A nanobody against a Sulfitobacter integrase

The binder covers a mostly helical surface on an integrase from an unclassified Sulfitobacter. A stretch from the middle of the target chain and another from its C-terminal end form the patch, which mixes hydrophobic and polar side chains. The binder is a nanobody (VHH) of 124 residues. All structures and effects on binding described here are computed, not measured, and may be mistaken.

The target sequence, possibly one domain of the protein: MTISYRSIGPDGRHPMTGVLLNPYAIRRKFFTFDDAVTIWIMRLQCEDYVVIQHFMGACSYRIAEVLSGEVHPDAKNEAIRRLTC

The starting nanobody: QVQLVESGGGLVQAGDSLTLSCAASGRTSSISAFGWFRQHPGKEREFVASIVWINGSTYYADSVKGRFTISRDDVKNMVYLQMNSLKPEDTAVYYCAAMLALSRVYRASNYNYWGQGTQVTVSS

Folding the sequences together gives this model.
Amino acid sequence: MTISYRSIGPDGRHPMTGVLLNPYAIRRKFFTFDDAVTIWIMRLQCEDYVVIQHFMGACSYRIAEVLSGEVHPDAKNEAIRRLTC
Amino acid sequence: QVQLVESGGGLVQAGDSLTLSCAASGRTSSISAFGWFRQHPGKEREFVASIVWINGSTYYADSVKGRFTISRDDVKNMVYLQMNSLKPEDTAVYYCAAMLALSRVYRASNYNYWGQGTQVTVSS
Repeated sequence: MTISYRSIGPDGRHPMTGVLLNPYAIRRKFFTFDDAVTIWIMRLQCEDYVVIQHFMGACSYRIAEVLSGEVHPDAKNEAIRRLTC
Repeated sequence: QVQLVESGGGLVQAGDSLTLSCAASGRTSSISAFGWFRQHPGKEREFVASIVWINGSTYYADSVKGRFTISRDDVKNMVYLQMNSLKPEDTAVYYCAAMLALSRVYRASNYNYWGQGTQVTVSS
């Protein structure tokens, strides 16, 4: 799997949120609000689902919980605000 | 693989209203935002309005706030620009544009697909 340079900053963190994009070493069991905003930013910027799972260290159903609004329901609008300003 | 077709342009008088339509077809599920831009003779395209598809957020250039309204019809894949209280300075070619990766909506360079344009002429 090729890591997308578009999403990762020079320090291994997402440039808009500072969330560490740690592509395999540490698995996230739960997402913080900033994690959820980062997921939405990548989703809205057309990252493949598999790449998002890679960067967040989480399985597809954890990502789906964020994207459905079940977890961190305010993250979508915050991501949109940061992208569009 | 997205096609945008504008319609509804024409010649109107100052103070009139006009509705522009943009029909989107093709692989529209990947579009994150639609925008309207306009180009005055001899000038660069300038931002008019945009709508973020997933949450319906709207943005307007200061020069059109309160007069123009962008809206959408999700079922028909249509985007509309309702233009009220038209002024001669609104005379331009109006373009519909579509953005794939969501980013700053005011910048024309962030839009991937463009319509052919429709002329709006407002006489005094």

Residues are numbered sequentially along each chain, not by an antibody scheme. Each trial makes substitutions in the nanobody and is compared with the baseline, the best design so far.

Trial 1, Val52Trp + Ala101Val + Arg104Asn, makes predicted binding much weaker. In the baseline, Val52 in CDR2 rests on the target's Ile80 and Ala101 in CDR3 on its Gln45, while Arg104 hydrogen-bonds to the backbone of target Leu83 and Cys85. The larger side chains at 52 and 101 may not fit, but the variant has no reliable pose in which to check.

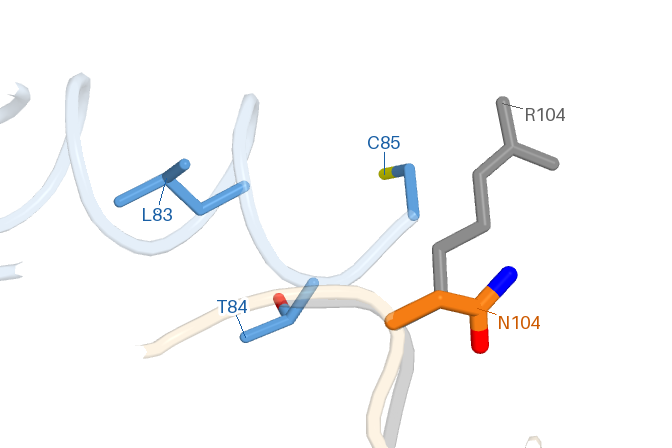
Arg104Asn overlaid on the baseline pose near target Leu83, Thr84 and Cys85, with the old side chain gray, the new one orange and target residues blue. Each close-up shows one of several predicted models, with close polar atoms joined by dashes; the text goes by what most predictions agree on, which may be fewer bonds.

Trial 2 is Val52Ala + Leu102Val, and predicted binding is far weaker. Leu102 in CDR3 lies against the target's Leu44, Ile80, Leu83 and Thr84, and its backbone hydrogen-bonds to Leu44 and Gln45. Both substitutions shorten side chains that touch Ile80, which could leave the hydrophobic patch underfilled. The model cannot place this variant with confidence.

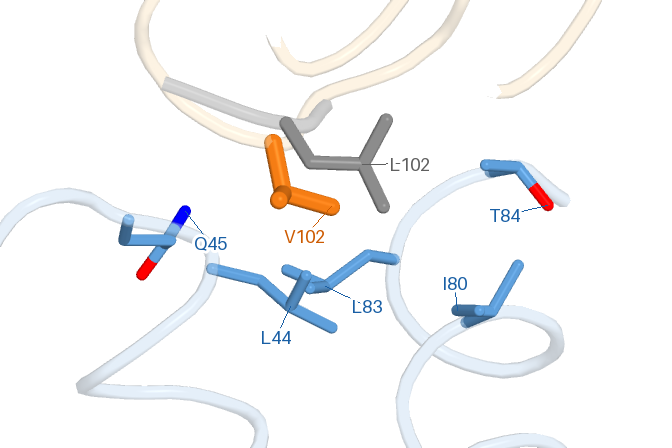
Leu102Val overlaid on the baseline pose, with target Leu44, Gln45, Ile80, Leu83 and Thr84.

With Trp53Ser + Ile54Gln + Ser103Thr in trial 3, predicted binding is stronger. Ile54 in CDR2 lies against the target's Trp40, Lys76 and Ile80. Gln54 trades Ile80 for Leu44 and gains a hydrogen bond from its backbone to Lys76. Position 53 has no lasting contact either way, 103 still only grazes the target, and Arg104 stops packing against Cys85. The gain cannot be assigned to one substitution, and all three enter the baseline.

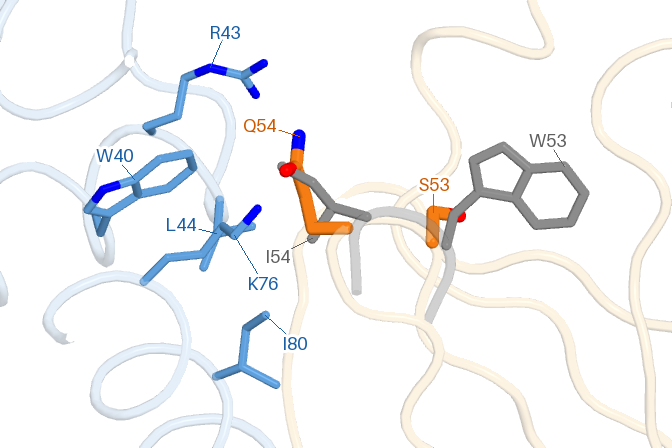
Ile54Gln and Trp53Ser, with target Trp40, Arg43, Leu44, Lys76 and Ile80.

In trial 4, Ser32Trp + Ala101Asn + Thr103Phe gives much weaker predicted binding. Ser32 in CDR1 only brushes the target's Leu44, Ala101 meets Gln45, and Thr103 skims Leu83 and Thr84. All three side chains grow, so crowding somewhere is plausible, but no dependable pose shows where.

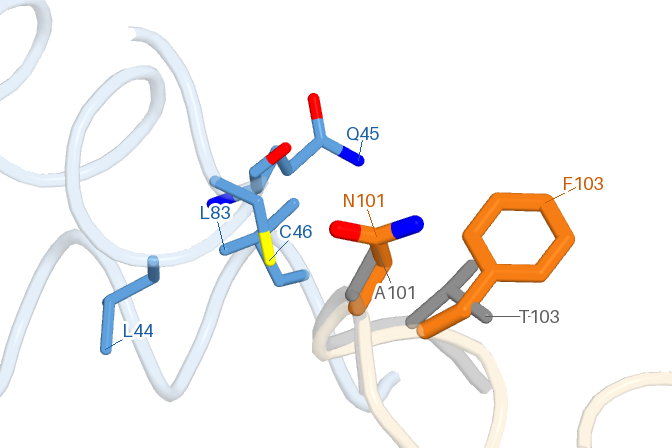
Thr103Phe and Ala101Asn overlaid on the baseline pose, with target Leu44, Gln45, Cys46 and Leu83.

Trial 5, Gln54Ile + Thr103Gly + Tyr106Arg, leaves predicted binding about the same. Ile54 loses the hydrogen bond to the target's Lys76 but regains Ile80, keeping Trp40, Leu44 and Lys76 as packing partners. Gly103 stays marginal, and neither residue at 106 holds a contact. Hydrophobic packing may offset the lost bond, which cautions against crediting Gln54 alone in trial 3. The baseline is kept.

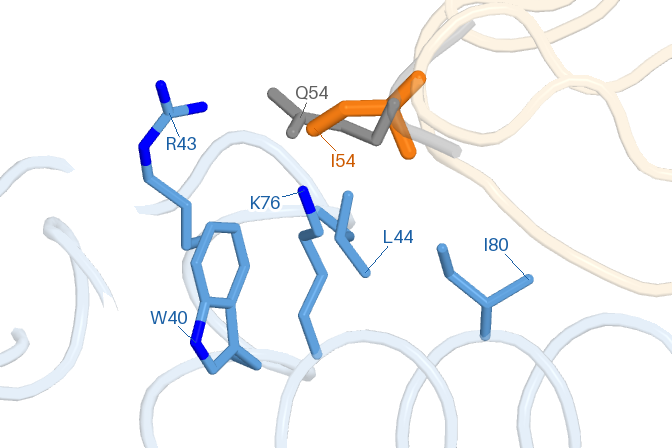
Gln54Ile, with target Trp40, Arg43, Leu44, Lys76 and Ile80.

Trial 6 brings Asn55Tyr + Arg104Tyr, and predicted binding becomes far weaker. Asn55 in CDR2 hydrogen-bonds to the target's Asn77 while resting on Ile80, and Arg104 bonds to the backbone of Leu83 and Cys85. A rigid ring may reproduce neither the short amide's geometry nor arginine's flexible reach. The variant's placement is too uncertain to separate these possibilities.

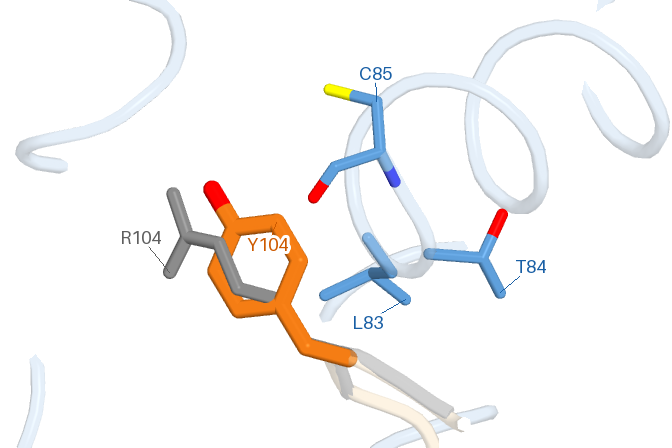
Arg104Tyr overlaid on the baseline pose, with target Leu83, Thr84 and Cys85.

For Asn55Leu + Leu100Ile, trial 7, predicted binding is much weaker, with no trustworthy pose. Leucine is close to asparagine in size, but its side chain cannot hydrogen-bond to the target's Asn77. That loss is a reasonable suspect, although isoleucine could also disturb CDR3 at position 100, where leucine lightly touches target Leu44 and Cys46.

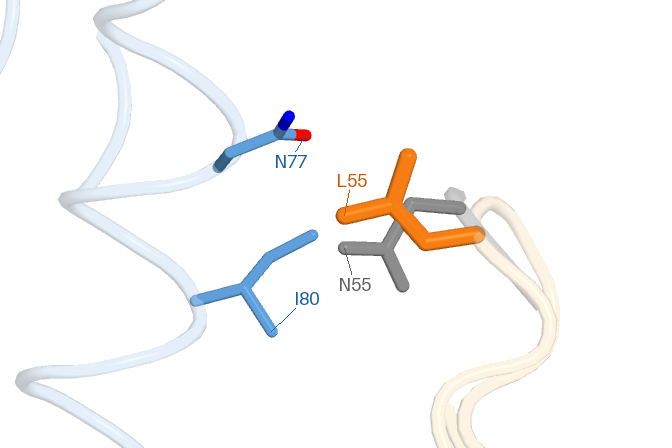
Asn55Leu, with target Asn77 and Ile80.

Trial 8 combines Tyr59Glu + Arg104Tyr and yields far weaker predicted binding. Tyr59 in CDR2 hydrogen-bonds to the target's Thr84, and glutamate is shorter, charged and without a ring. Arg104Tyr is shared with trial 6 and might contribute to both results. No convincing complex emerges to settle the matter.

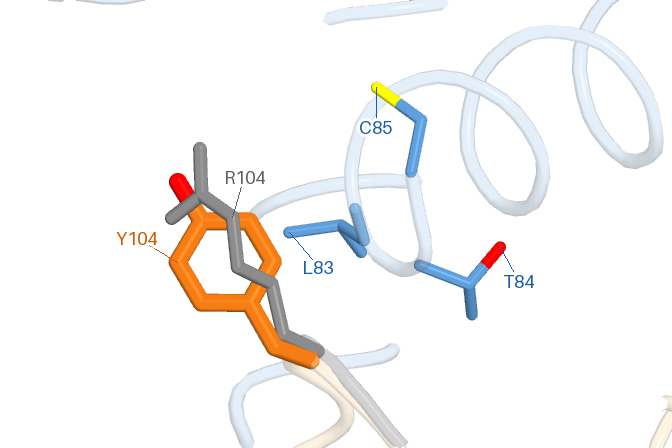
Arg104Tyr overlaid on the baseline pose beside target Leu83, Thr84 and Cys85.

After Tyr59Phe + Leu100Pro in trial 9, predicted binding is weaker. Phe59 packs against the target's Thr84 but lacks the hydroxyl for the hydrogen bond. Pro100 grazes Leu44 and Cys46 as leucine does, and the binder's Gln54 loses its contact with Trp40. The hydroxyl therefore looks useful, though proline's constraint on the CDR3 backbone could share responsibility.

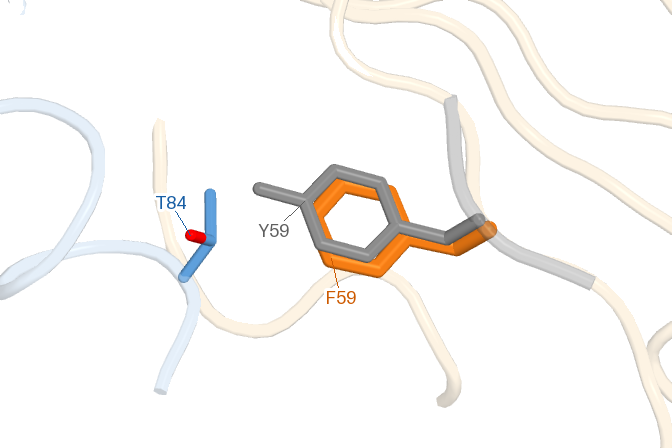
Tyr59Phe, with target Thr84.

Trial 10 is Asn55Glu + Thr103Tyr, for which predicted binding is much weaker. Glutamate adds length and charge where Asn55 meets the target's Asn77 and hydrophobic Ile80. Tyrosine adds a ring where Thr103 hardly reaches Leu83 and Thr84. The pose is unresolved, so this trial alone cannot tell which matters.

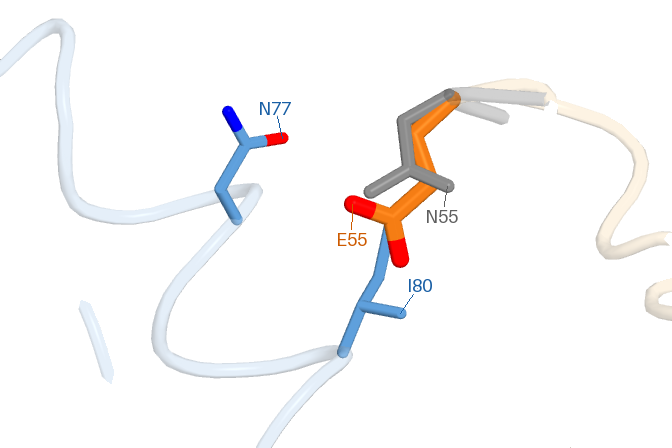
Asn55Glu overlaid on the baseline pose, with target Asn77 and Ile80.

Trial 11, Ser29Leu + Thr103Tyr + Tyr106Arg, makes predicted binding stronger. Tyr103 brushes the target's Gln45 and Leu83, while 29 in CDR1 and 106 in CDR3 have no stable contact before or after. The binder's Tyr59 gains packing against Thr84, and Arg104 loses its bond to Cys85. These shifts do not clearly explain the gain. Tyr103 is tolerated here, which points to Asn55Glu as the likelier problem in trial 10. All three substitutions are carried forward.

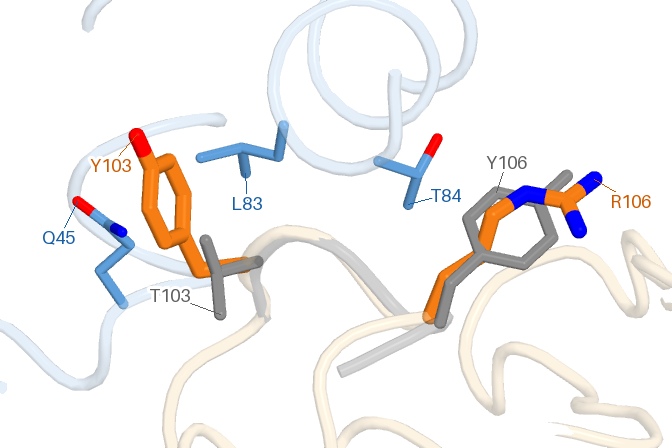
Thr103Tyr and Tyr106Arg, with target Gln45, Leu83 and Thr84.

In trial 12, Gln54Tyr + Ala101Asn + Arg104Tyr leaves predicted binding far weaker. Gln54 sits against the target's Trp40, Leu44 and Lys76 and hydrogen-bonds to the last, in a space that may not suit a ring. The substitutions at Ala101, beside Gln45, and Arg104, bonded to Leu83, have both appeared in earlier losses. Without a credible pose, all three remain suspects.

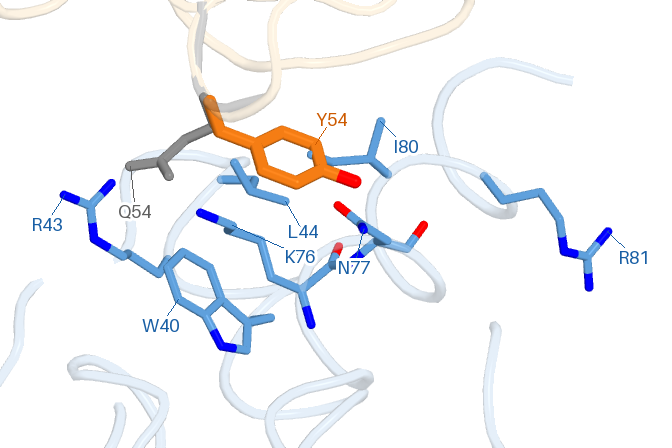
Gln54Tyr overlaid on the baseline pose, with target Trp40, Arg43, Leu44, Lys76, Asn77, Ile80 and Arg81.

Trial 13 introduces Ser32Thr + Tyr59Leu + Leu102Asn, and predicted binding is much weaker. Asn102 would put a polar amide among the target's Leu44, Ile80 and Leu83, while Leu59 cannot make tyrosine's hydrogen bond to Thr84. Either seems more disruptive than a methyl group added at 32, near Leu44, but the model finds no firm placement.

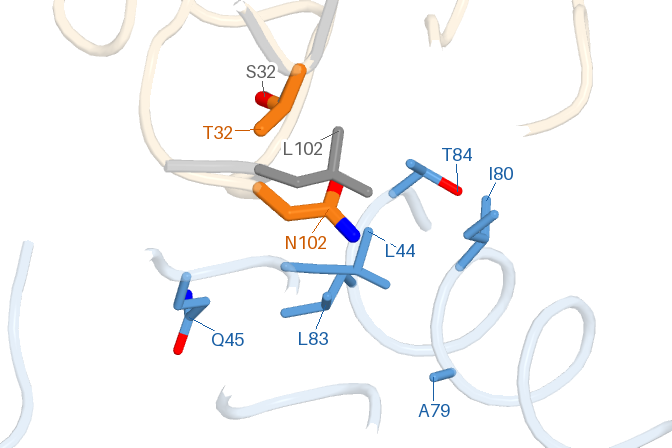
Leu102Asn and Ser32Thr overlaid on the baseline pose, with target Leu44, Gln45, Ala79, Ile80, Leu83 and Thr84.

With Tyr59Asp + Leu102Thr + Tyr103Arg, trial 14 gives far weaker predicted binding and no reliable pose. Aspartate may be too short to reach the target's Thr84, and threonine offers the hydrophobic patch less surface than Leu102 does. Arg103 adds charge at a position that only grazes Gln45 and Leu83, and its effect cannot be separated from the others.

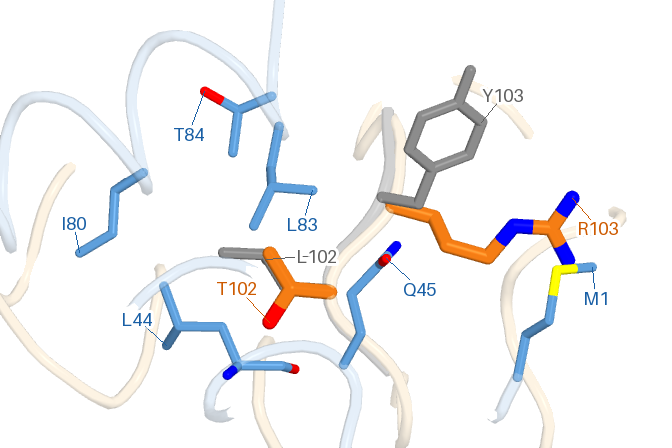
Leu102Thr and Tyr103Arg overlaid on the baseline pose, with target Met1, Leu44, Gln45, Ile80, Leu83 and Thr84.

For trial 15, Ser32Phe + Leu100Met, predicted binding is much weaker. Both original residues just reach the target's Leu44, and Leu100 also brushes Cys46. As with tryptophan in trial 4, a ring at 32 may be too bulky. The complex is not confidently modelled, however, and methionine may contribute.

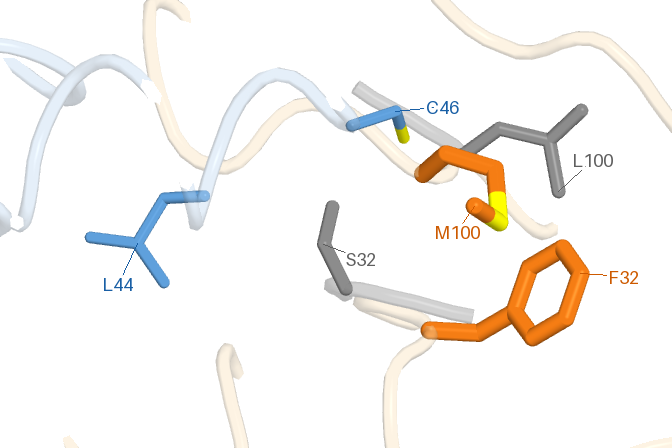
Leu100Met and Ser32Phe overlaid on the baseline pose, with target Leu44 and Cys46.

Trial 16 is Ser32Asn + Tyr103Gly, and predicted binding is stronger. Where Ser32 hardly touches the target's Leu44, Asn32 packs against it and hydrogen-bonds to its backbone. The amide seems to offer more reach than serine or threonine without a ring's bulk. Gly103 only skims Leu83 and Thr84, while the binder's Arg104 recovers its bond to Cys85 and Tyr59 loses its packing against Thr84. Asn32 is the most visible explanation, though it is not tested alone. Both substitutions are kept.

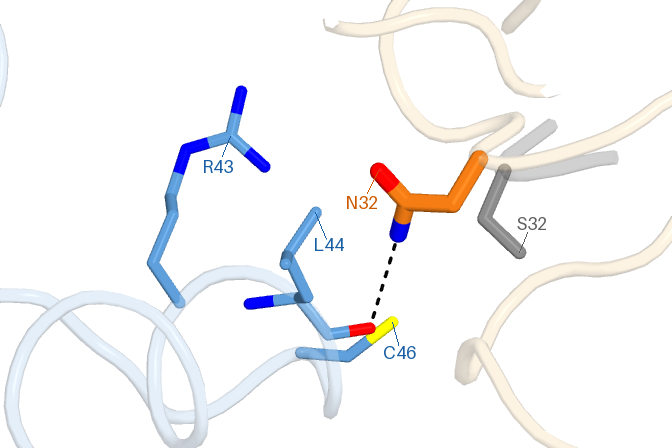
Ser32Asn, with target Arg43, Leu44 and Cys46.

The trial 16 design is the best overall, differing from the start by Ser29Leu + Ser32Asn + Trp53Ser + Ile54Gln + Ser103Gly + Tyr106Arg. Its predicted binding is much stronger than the starting nanobody's, and its modelled interface is moderately confident.

The final sequence: QVQLVESGGGLVQAGDSLTLSCAASGRTLSINAFGWFRQHPGKEREFVASIVSQNGSTYYADSVKGRFTISRDDVKNMVYLQMNSLKPEDTAVYYCAAMLALGRVRRASNYNYWGQGTQVTVSS

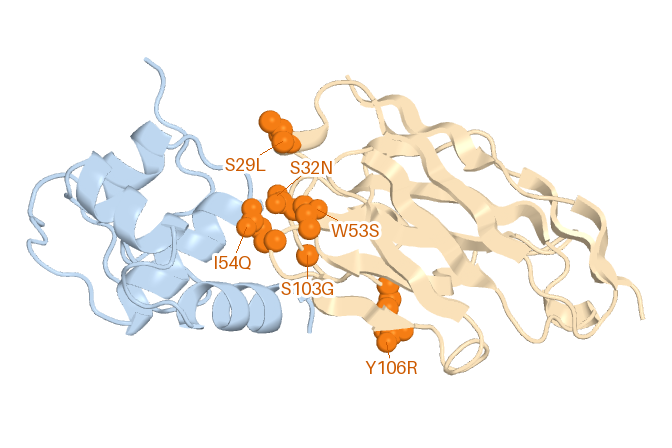
The whole final complex, with the target pale blue, the binder pale orange and side chains that differ from the start as orange spheres.

On this target, the predictions favor hydrophobic packing around Leu44, Ile80 and Leu83, bordered by hydrogen bonds. In the binder, that means leucine at 102, valine at 52 against Ile80, valine at 105 against Thr84, and a small alanine at 101 beside Gln45. The favored polar partners are Asn32 for the backbone of target Leu44, Asn55 for Asn77, Tyr59 for Thr84, and Arg104 for the backbone of Leu83 and Cys85. Position 54, over target Trp40 and Lys76, accepts glutamine or isoleucine. Position 103 accommodates residues from glycine to tyrosine, and 29, 53 and 106 make no lasting contact.

The predictions disfavor shorter or polar residues at binder position 102, larger ones at 101, rings at 32 or 54, and replacement of Val52, Asn55, Tyr59, Leu100 or Arg104. Every trial changes several residues together, so each of these preferences is an inference from combinations.